# Reading substitutions in a minibinder for FlhC

The target is the flagellar transcriptional regulator FlhC.

Target sequence: MIGKKVLDEIYEINIAMELIVLGARMQVLESETSVSRRRLVRLYKEIRGCPPPKGMLPFSEDWFMCWEQNIHSSLFYNIYLCLQKTENERPITTLMQAYRLYLEQCYPHSSETPVLGLTRAWTLLRFIGCGMISRKSCMLCAGGFVMVTEFIKEPFTCSLCCPPSRALKKFSATSGSS

Starting binder: MSSSIEEFEEFLKELFEGHGNRKEAVYKLQRAANELLEEASKTDDPEERKRLARLAASSYYIALRIVQEWINR

In silico complex, binder last:
Amino acid sequence: MIGKKVLDEIYEINIAMELIVLGARMQVLESETSVSRRRLVRLYKEIRGCPPPKGMLPFSEDWFMCWEQNIHSSLFYNIYLCLQKTENERPITTLMQAYRLYLEQCYPHSSETPVLGLTRAWTLLRFIGCGMISRKSCMLCAGGFVMVTEFIKEPFTCSLCCPPSRALKKFSATSGSS
Amino acid sequence: MSSSIEEFEEFLKELFEGHGNRKEAVYKLQRAANELLEEASKTDDPEERKRLARLAASSYYIALRIVQEWINR
Repeated sequence: MIGKKVLDEIYEINIAMELIVLGARMQVLESETSVSRRRLVRLYKEIRGCPPPKGMLPFSEDWFMCWEQNIHSSLFYNIYLCLQKTENERPITTLMQAYRLYLEQCYPHSSETPVLGLTRAWTLLRFIGCGMISRKSCMLCAGGFVMVTEFIKEPFTCSLCCPPSRALKKFSATSGSS
Repeated sequence: MSSSIEEFEEFLKELFEGHGNRKEAVYKLQRAANELLEEASKTDDPEERKRLARLAASSYYIALRIVQEWINR
């Protein structure tokens, strides 16, 4: 007779393994699972073939405002909202499902590094949850886009309807500030 | 829908070769994506919600690629 505690531990380990495959940093794994740090480091090494990256996550909402990063982030978040109505699922499970759909569309057979990494997608949801980032609808297409809340100007027109100059789409690569 | 990627590529070729209304195409794709997301919000079946999400993501991504091609030219 297998106890419910053992099944819960197996479930947590499976979530951690899936997150590692998707590219999650340790901060995501420790925040979203009950698996011990020591076990997480071991799992990470076994799955990725290298130790987990060291260092703190860059915590800047400005990254999400650069053109390509914003569009990818908004695409991911719209998928996430579409899937979120499953009441019996943990938010991290919904995040993984949404992220897999994002990769399926943008990188179906590519070995390219995704514009939006899993850890960035996770950070986005945290910024939205605390109100630092909000979703706004474009007045032209009605599309939803993520925006730093304090930068919202009305009326809002999205960067697909009104694309920026080429120089602006590389803003986050040179900014670096939080 | 066994060749959806090839269909997307052909759509893009015809749009650019015909001097097609790129702005109108982007607008229609974004509207379609938003309508699919709204339909998903009304849908209780998890598999139907995933199907609608996939279609919305496809429409949104094609719009992104159209604009990206023009910025990079």

Every structure and outcome here is a model's prediction, and none has been measured experimentally.

## Arg31 to Lys, Ser41 to Thr, Ala53 to Gly

Would these substitutions be expected to raise or lower binding? Lower it, most likely. In the binder's second helix, Lys31 loosens arginine's packing against target Cys141, while Thr41 gains a backbone hydrogen bond to target Lys85. Gly53, in the third helix, makes only marginal contact, as alanine did. Glycine may destabilize that helix, but the three effects cannot be separated.

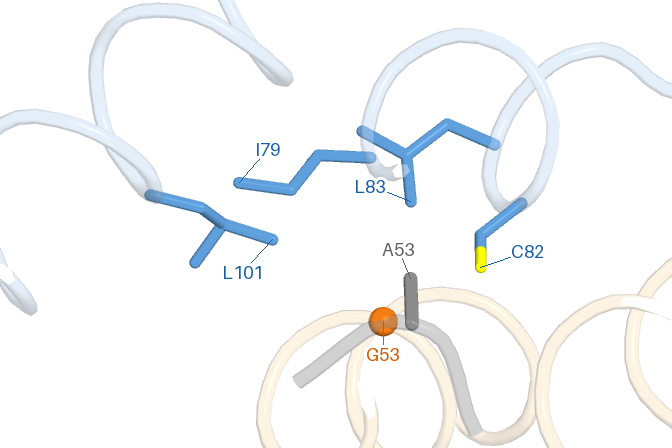
Ala53 to Gly near target Ile79, Cys82, Leu83 and Leu101, with the old side chain gray, the new orange and target residues blue. Throughout, dashed lines are the polar contacts of just the one model drawn; some don't hold up in repeat predictions, and the text doesn't count them.

## Gln68 to Leu

Would this mutant bind less well than the running best, still the starting design? No, it is predicted to bind about as well. This third-helix position keeps its packing against target Trp67 but loses a hydrogen bond to target Glu68, suggesting that the bond adds little. Gln68 stays.

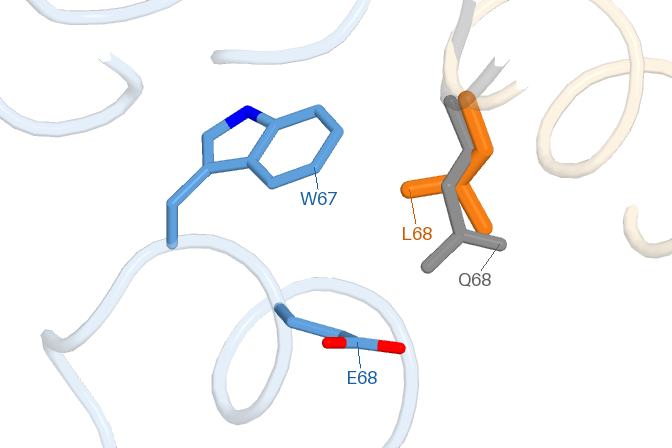
Gln68 to Leu beside target Trp67 and Glu68.

## Arg54 to Asn

True or false: this substitution changes binding very little. False; predicted binding deteriorates sharply. From the third helix, Arg54 packs against target Glu104 and forms a salt bridge with it. Short, neutral asparagine instead hydrogen-bonds to target Gln105, apparently a poor exchange for arginine's reach and charge.

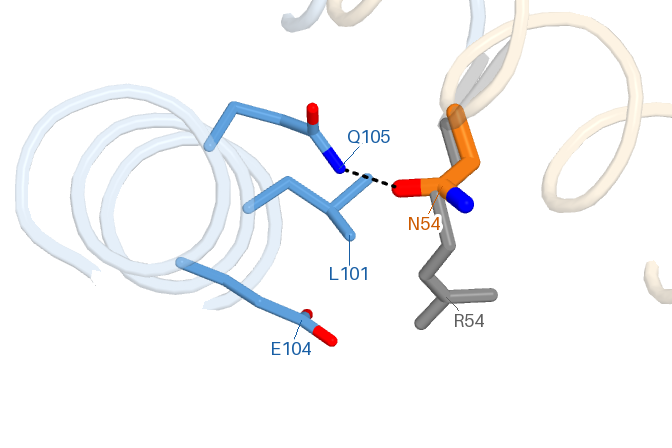
Arg54 to Asn near target Leu101, Glu104 and Gln105.

## Arg49 to Ser

What would you expect from this mutant? Expect much weaker binding. Arg49, early in the third helix, lies against target Cys82 and Lys85, which serine only grazes. Removing the like charge near Lys85 does not compensate, nor do new backbone hydrogen bonds to it from binder Ala40 and Thr43. The long side chain's packing probably matters more.

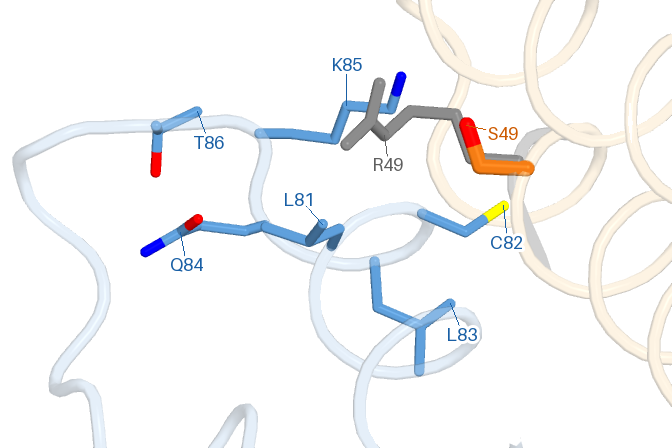
Arg49 to Ser beside the target stretch from Leu81 to Thr86.

## Asn34 to Ile, Lys50 to Ser, Ser58 to Glu

Would these substitutions be expected to raise or lower binding? Lower it greatly; the model cannot place this mutant with confidence. Asn34, in the second helix, hydrogen-bonds to the backbone of target Cys141 and Ala142, which isoleucine's side chain cannot do. That is a plausible but unproven cause, since third-helix Lys50 and Ser58 had only faint contacts.

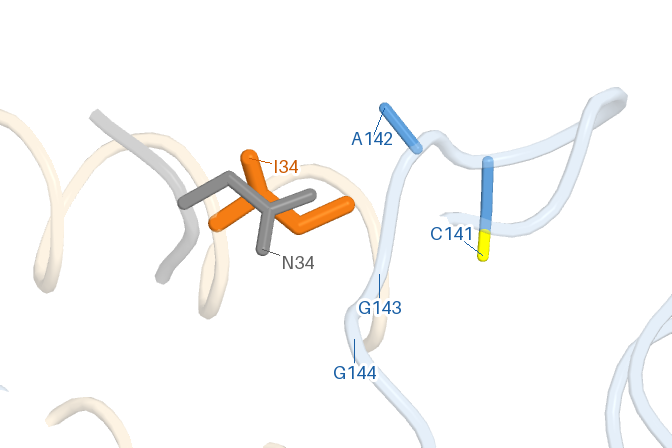
Asn34 to Ile near target Cys141, Ala142, Gly143 and Gly144.

## Leu37 to Phe

Would this mutant bind less well than the running best? No, it is predicted to bind far better. Leu37, in the second helix, rests on target Asn78 and Cys82. Phenylalanine keeps both and also reaches target Ile79, so its larger ring probably fills the space more completely. Binder Arg73 also gains a backbone hydrogen bond to target Arg166. This mutant becomes the running best, and Phe37 is carried forward.

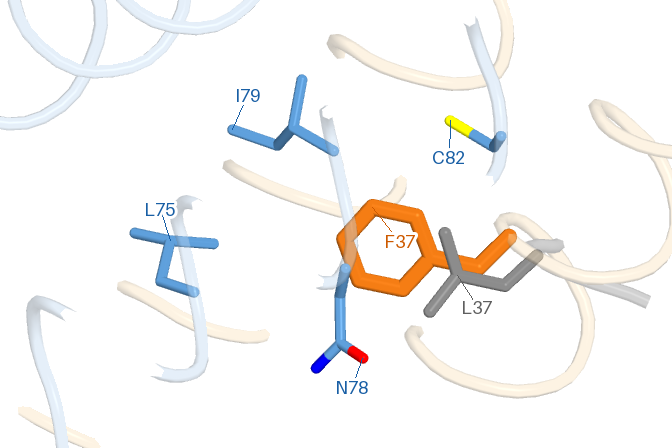
Leu37 to Phe among target Leu75, Asn78, Ile79 and Cys82.

## Ala57 to Ser, Gln68 to Phe, Ile71 to Phe

True or false: these third-helix substitutions change binding very little. False; predicted binding deteriorates. Polar Ser57 loses alanine's contact with target Ile79. Both phenylalanines still meet target Trp67, but Phe68 gives up the hydrogen bond to target Glu68, and Phe71 loses target Pro164. Binder Arg54 also stops packing against target Glu104. Added aromatic bulk apparently fails to offset these losses.

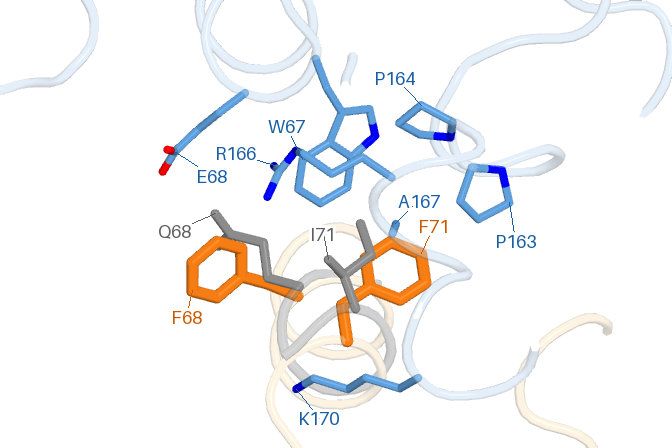
Ile71 to Phe and Gln68 to Phe near target Trp67, Glu68, Pro163 and Pro164.

## Arg49 to Lys, Ile71 to Leu, Arg73 to Tyr

What would you expect from this mutant? Expect roughly unchanged binding. Lys49 keeps arginine's contact with target Leu83 and hydrogen-bonds to the backbone of target Cys82, consistent with a long side chain sufficing here. Binder Leu71 retains target Trp67 while trading Pro163 and Pro164 for Ala167. Tyr73, at the binder's tail, loses the bond to target Arg166. None is kept.

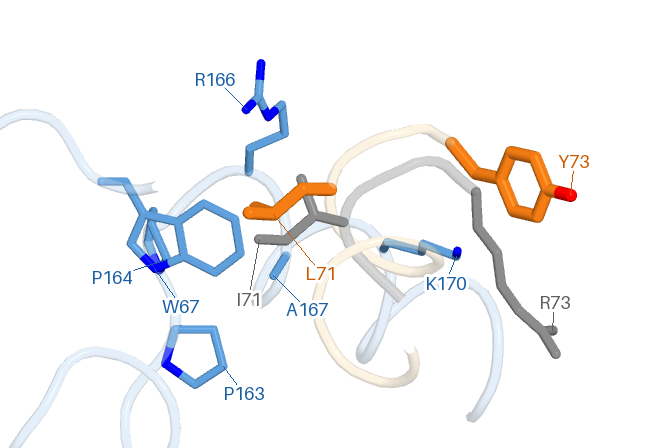
Ile71 to Leu and Arg73 to Tyr near target Trp67, Pro163, Pro164, Arg166 and Ala167.

## Arg31 to Trp, Val67 to Ile, Asn72 to Glu

Would these substitutions be expected to raise or lower binding? Lower it, most likely. Trp31 still meets target Cys141, and third-helix Ile67 keeps valine's partners, target Trp67, Leu160 and Pro163. Glu72 is peripheral, like the asparagine it replaces. The binder's end loses contacts with target Pro164 and Arg166, but the contacts give no clear explanation.

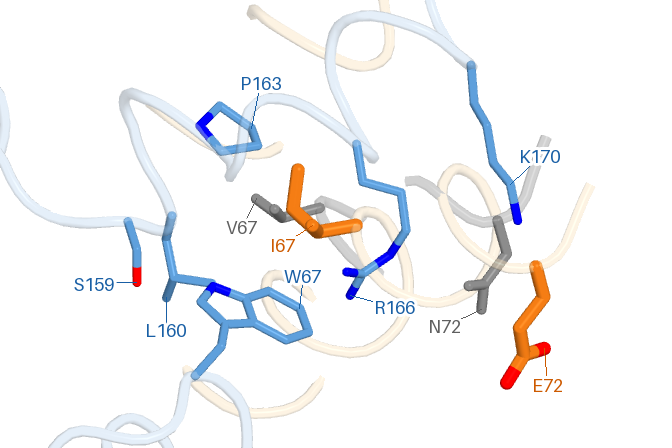
Val67 to Ile and Asn72 to Glu near target Trp67, Leu160, Pro163, Arg166 and Lys170.

## Arg31 to Met, Val67 to Phe, Arg73 to Gln

Would this mutant bind less well than the running best? Yes, far less well, by prediction. Met31 only brushes target Cys141, and Gln73 loses the bond to target Arg166. Phe67 keeps valine's partners, yet binder Ile71 loses target Pro164 and Arg54 loses its packing against target Glu104. Crowding at position 67 might shift the helix, though no mutant tests that alone.

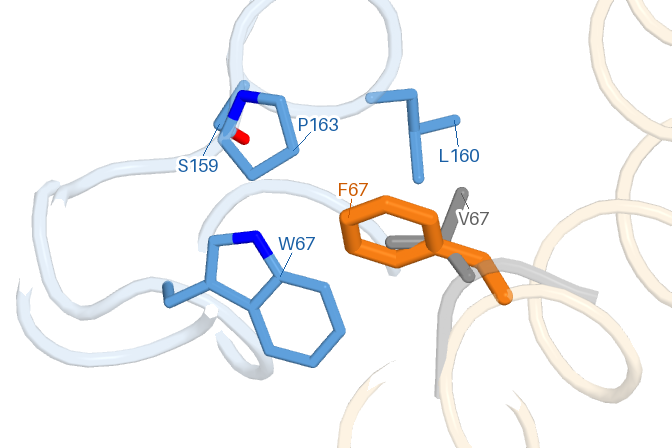
Val67 to Phe among target Trp67, Ser159, Leu160 and Pro163.

## Ser41 to Arg, Leu64 to Val, Arg73 to Leu

True or false: these substitutions change binding very little. True, as modelled. Arg41 adds packing against target Leu81 and Cys82 and a backbone hydrogen bond to Lys85, but approaches the like-charged target Arg135. Third-helix Val64 keeps target Ile71 while exchanging Trp67 and His72 for Leu160. Leu73 drops the bond to target Arg166. Gains and losses may cancel, and the running best stands.

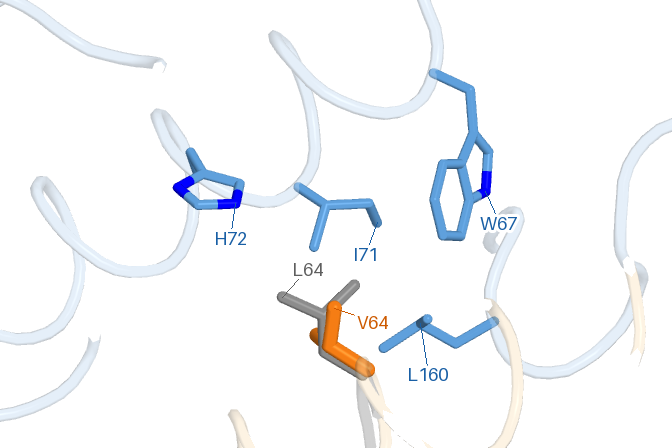
Leu64 to Val near target Trp67, Ile71, His72 and Leu160.

## Ala57 to Leu, Tyr60 to Thr, Ala63 to Thr

What would you expect from these third-helix substitutions? Expect much weaker binding. Tyr60 spans target Ile71, Leu75 and Phe145 and hydrogen-bonds to that isoleucine's backbone; threonine keeps only Leu75. Leu57 adds target Leu75 and Leu101, and Thr63 settles against target Leu160. Losing the ring may outweigh these additions, or the larger residues may themselves fit poorly.

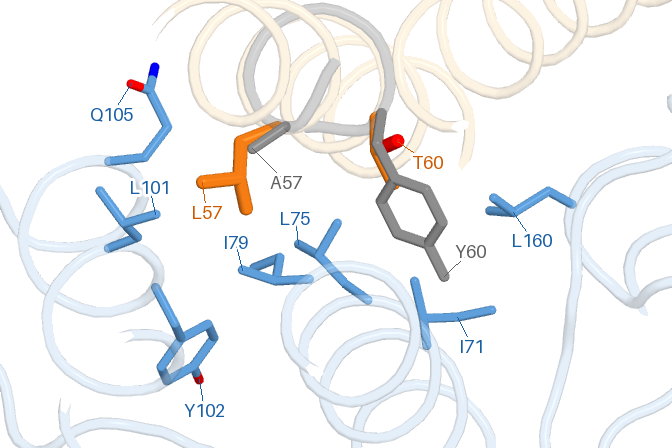
Ala57 to Leu and Tyr60 to Thr near target Ile71, Leu75, Ile79, Leu101 and Gln105.

## Tyr27 to Asp, Gln30 to Phe, Arg31 to Met

Would these second-helix substitutions be expected to raise or lower binding? Lower it greatly, most likely. Tyr27 covers target Leu140 and Cys141, whereas small, charged aspartate makes no lasting contact. Met31 also leaves Cys141, although Phe30 keeps glutamine's contacts with target Cys141 and Leu160. Uncovering this hydrophobic loop is a likely cost.

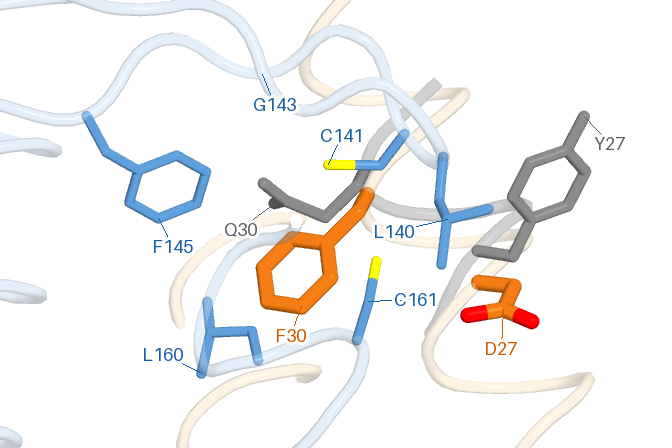
Gln30 to Phe and Tyr27 to Asp near target Leu140, Cys141, Phe145 and Leu160.

## Lys50 to Thr

Would this mutant bind less well than the running best? No, about as well, the model predicts. Both side chains sit at the fringe of target Leu83 and Leu101, so lysine's length and charge seem dispensable here, in contrast to the result at neighboring position 49. Lys50 stays.

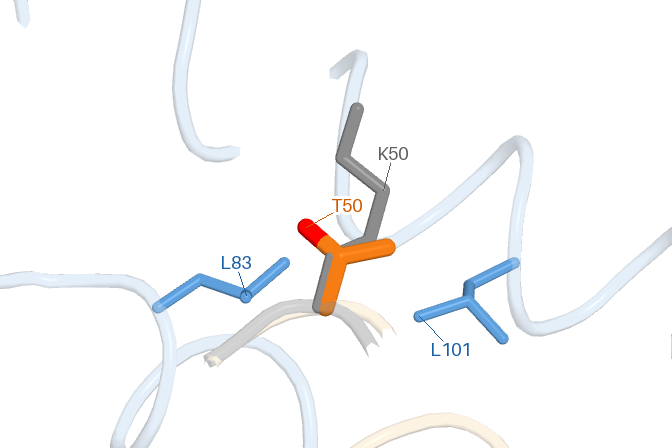
Lys50 to Thr near target Leu83 and Leu101.

## Gln30 to Glu, Ser41 to Ala, Ala53 to Val

True or false: these substitutions change binding very little. True, according to the prediction. Glu30, shaped much like glutamine, still lies against target Cys141 and Leu160, and Ala41 remains peripheral. Val53 packs against target Ile79 and Cys82, but binder Ala57 loses Ile79 and Tyr27 loses target Leu140. Packing seems merely redistributed, and nothing is carried forward.

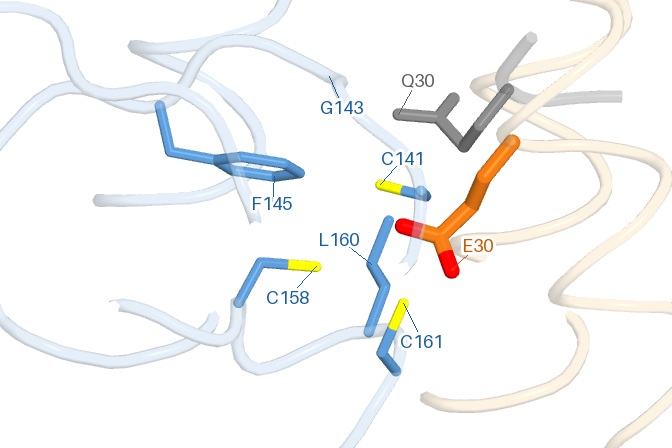
Gln30 to Glu near target Cys141, Phe145 and Leu160.

## Asn34 to Glu, Tyr60 to Phe, Leu64 to Tyr

What would you expect from this mutant? Expect stronger binding, probably. Glu34 trades a hydrogen bond to the backbone of target Ala142 for packing there and a salt bridge with target Arg135. Phe60 loses target Ile71 but keeps a ring against Leu75 and Phe145 and adds Ser74. Tyr64 preserves leucine's contacts with target Trp67, Ile71 and His72 while hydrogen-bonding to target Glu68. Either new polar interaction could help, though neither is isolated. All three substitutions enter the running best.

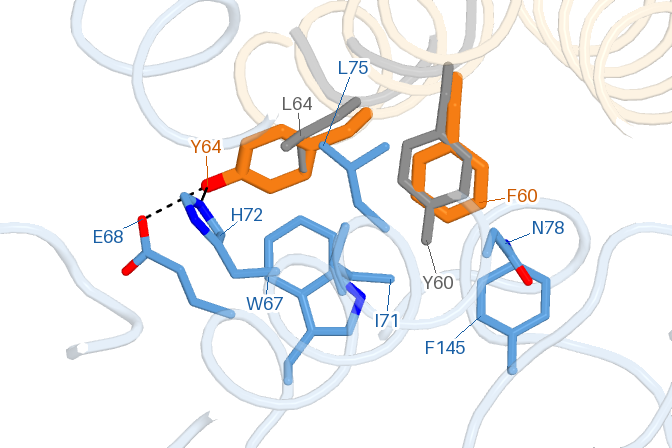
Tyr60 to Phe and Leu64 to Tyr near target Trp67, Glu68, Ile71, His72, Leu75 and Phe145.

## Phe60 to Ala, Tyr61 to Phe, Tyr64 to Asn

Would these third-helix substitutions be expected to raise or lower binding? Lower it, most likely. Ala60 loses target Ser74 and Phe145 and scarcely reaches Leu75. Phe61 keeps target Cys106 but loses Gln105. Asn64 retains only target Ile71, without the hydrogen bond to Glu68. Removing two rings probably leaves this surface poorly covered, and the mutant is set aside.

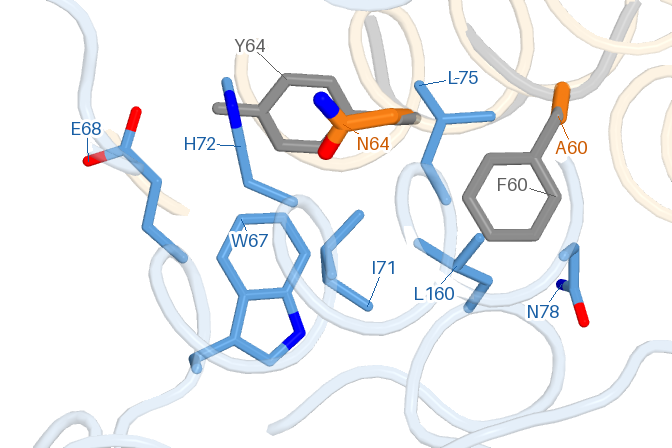
Tyr64 to Asn and Phe60 to Ala near target Trp67, Glu68, Ile71, His72 and Leu75.

## What FlhC wants from a binder

The best design overall carries Asn34 to Glu, Leu37 to Phe, Tyr60 to Phe and Leu64 to Tyr. It has a confidently modelled interface and is predicted to bind far better than the start.

Final binder: MSSSIEEFEEFLKELFEGHGNRKEAVYKLQRAAEELFEEASKTDDPEERKRLARLAASSFYIAYRIVQEWINR

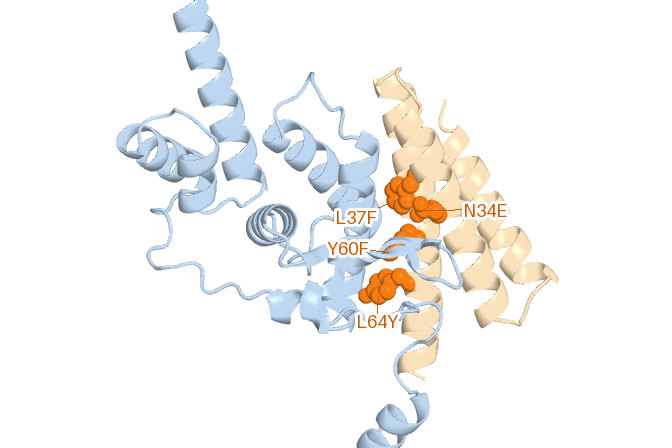
The final complex, with the target pale blue, the binder pale orange and side chains that differ from the start as orange spheres.

Single substitutions give the clearest evidence. The predictions favor phenylalanine at binder position 37, against target Asn78, Ile79 and Cys82; arginine at 54, paired with target Glu104; and a long side chain, arginine or probably lysine, at 49 near target Leu83 and Lys85.

Less directly, they favor a ring at binder position 60 over target Leu75 and Phe145, tyrosine at 64 reaching target Glu68, and glutamate at 34 facing target Arg135. They also favor keeping binder Tyr27 and Arg31 against the target's Cys141 loop. Binder positions 50 and 68 tolerate threonine and leucine, respectively.

The predictions argue against shortening binder residues 49 and 54. With less certainty, since other substitutions came along, they also disfavor removing the rings at 27 and 60, placing isoleucine at 34, and replacing Ala57 or enlarging Val67.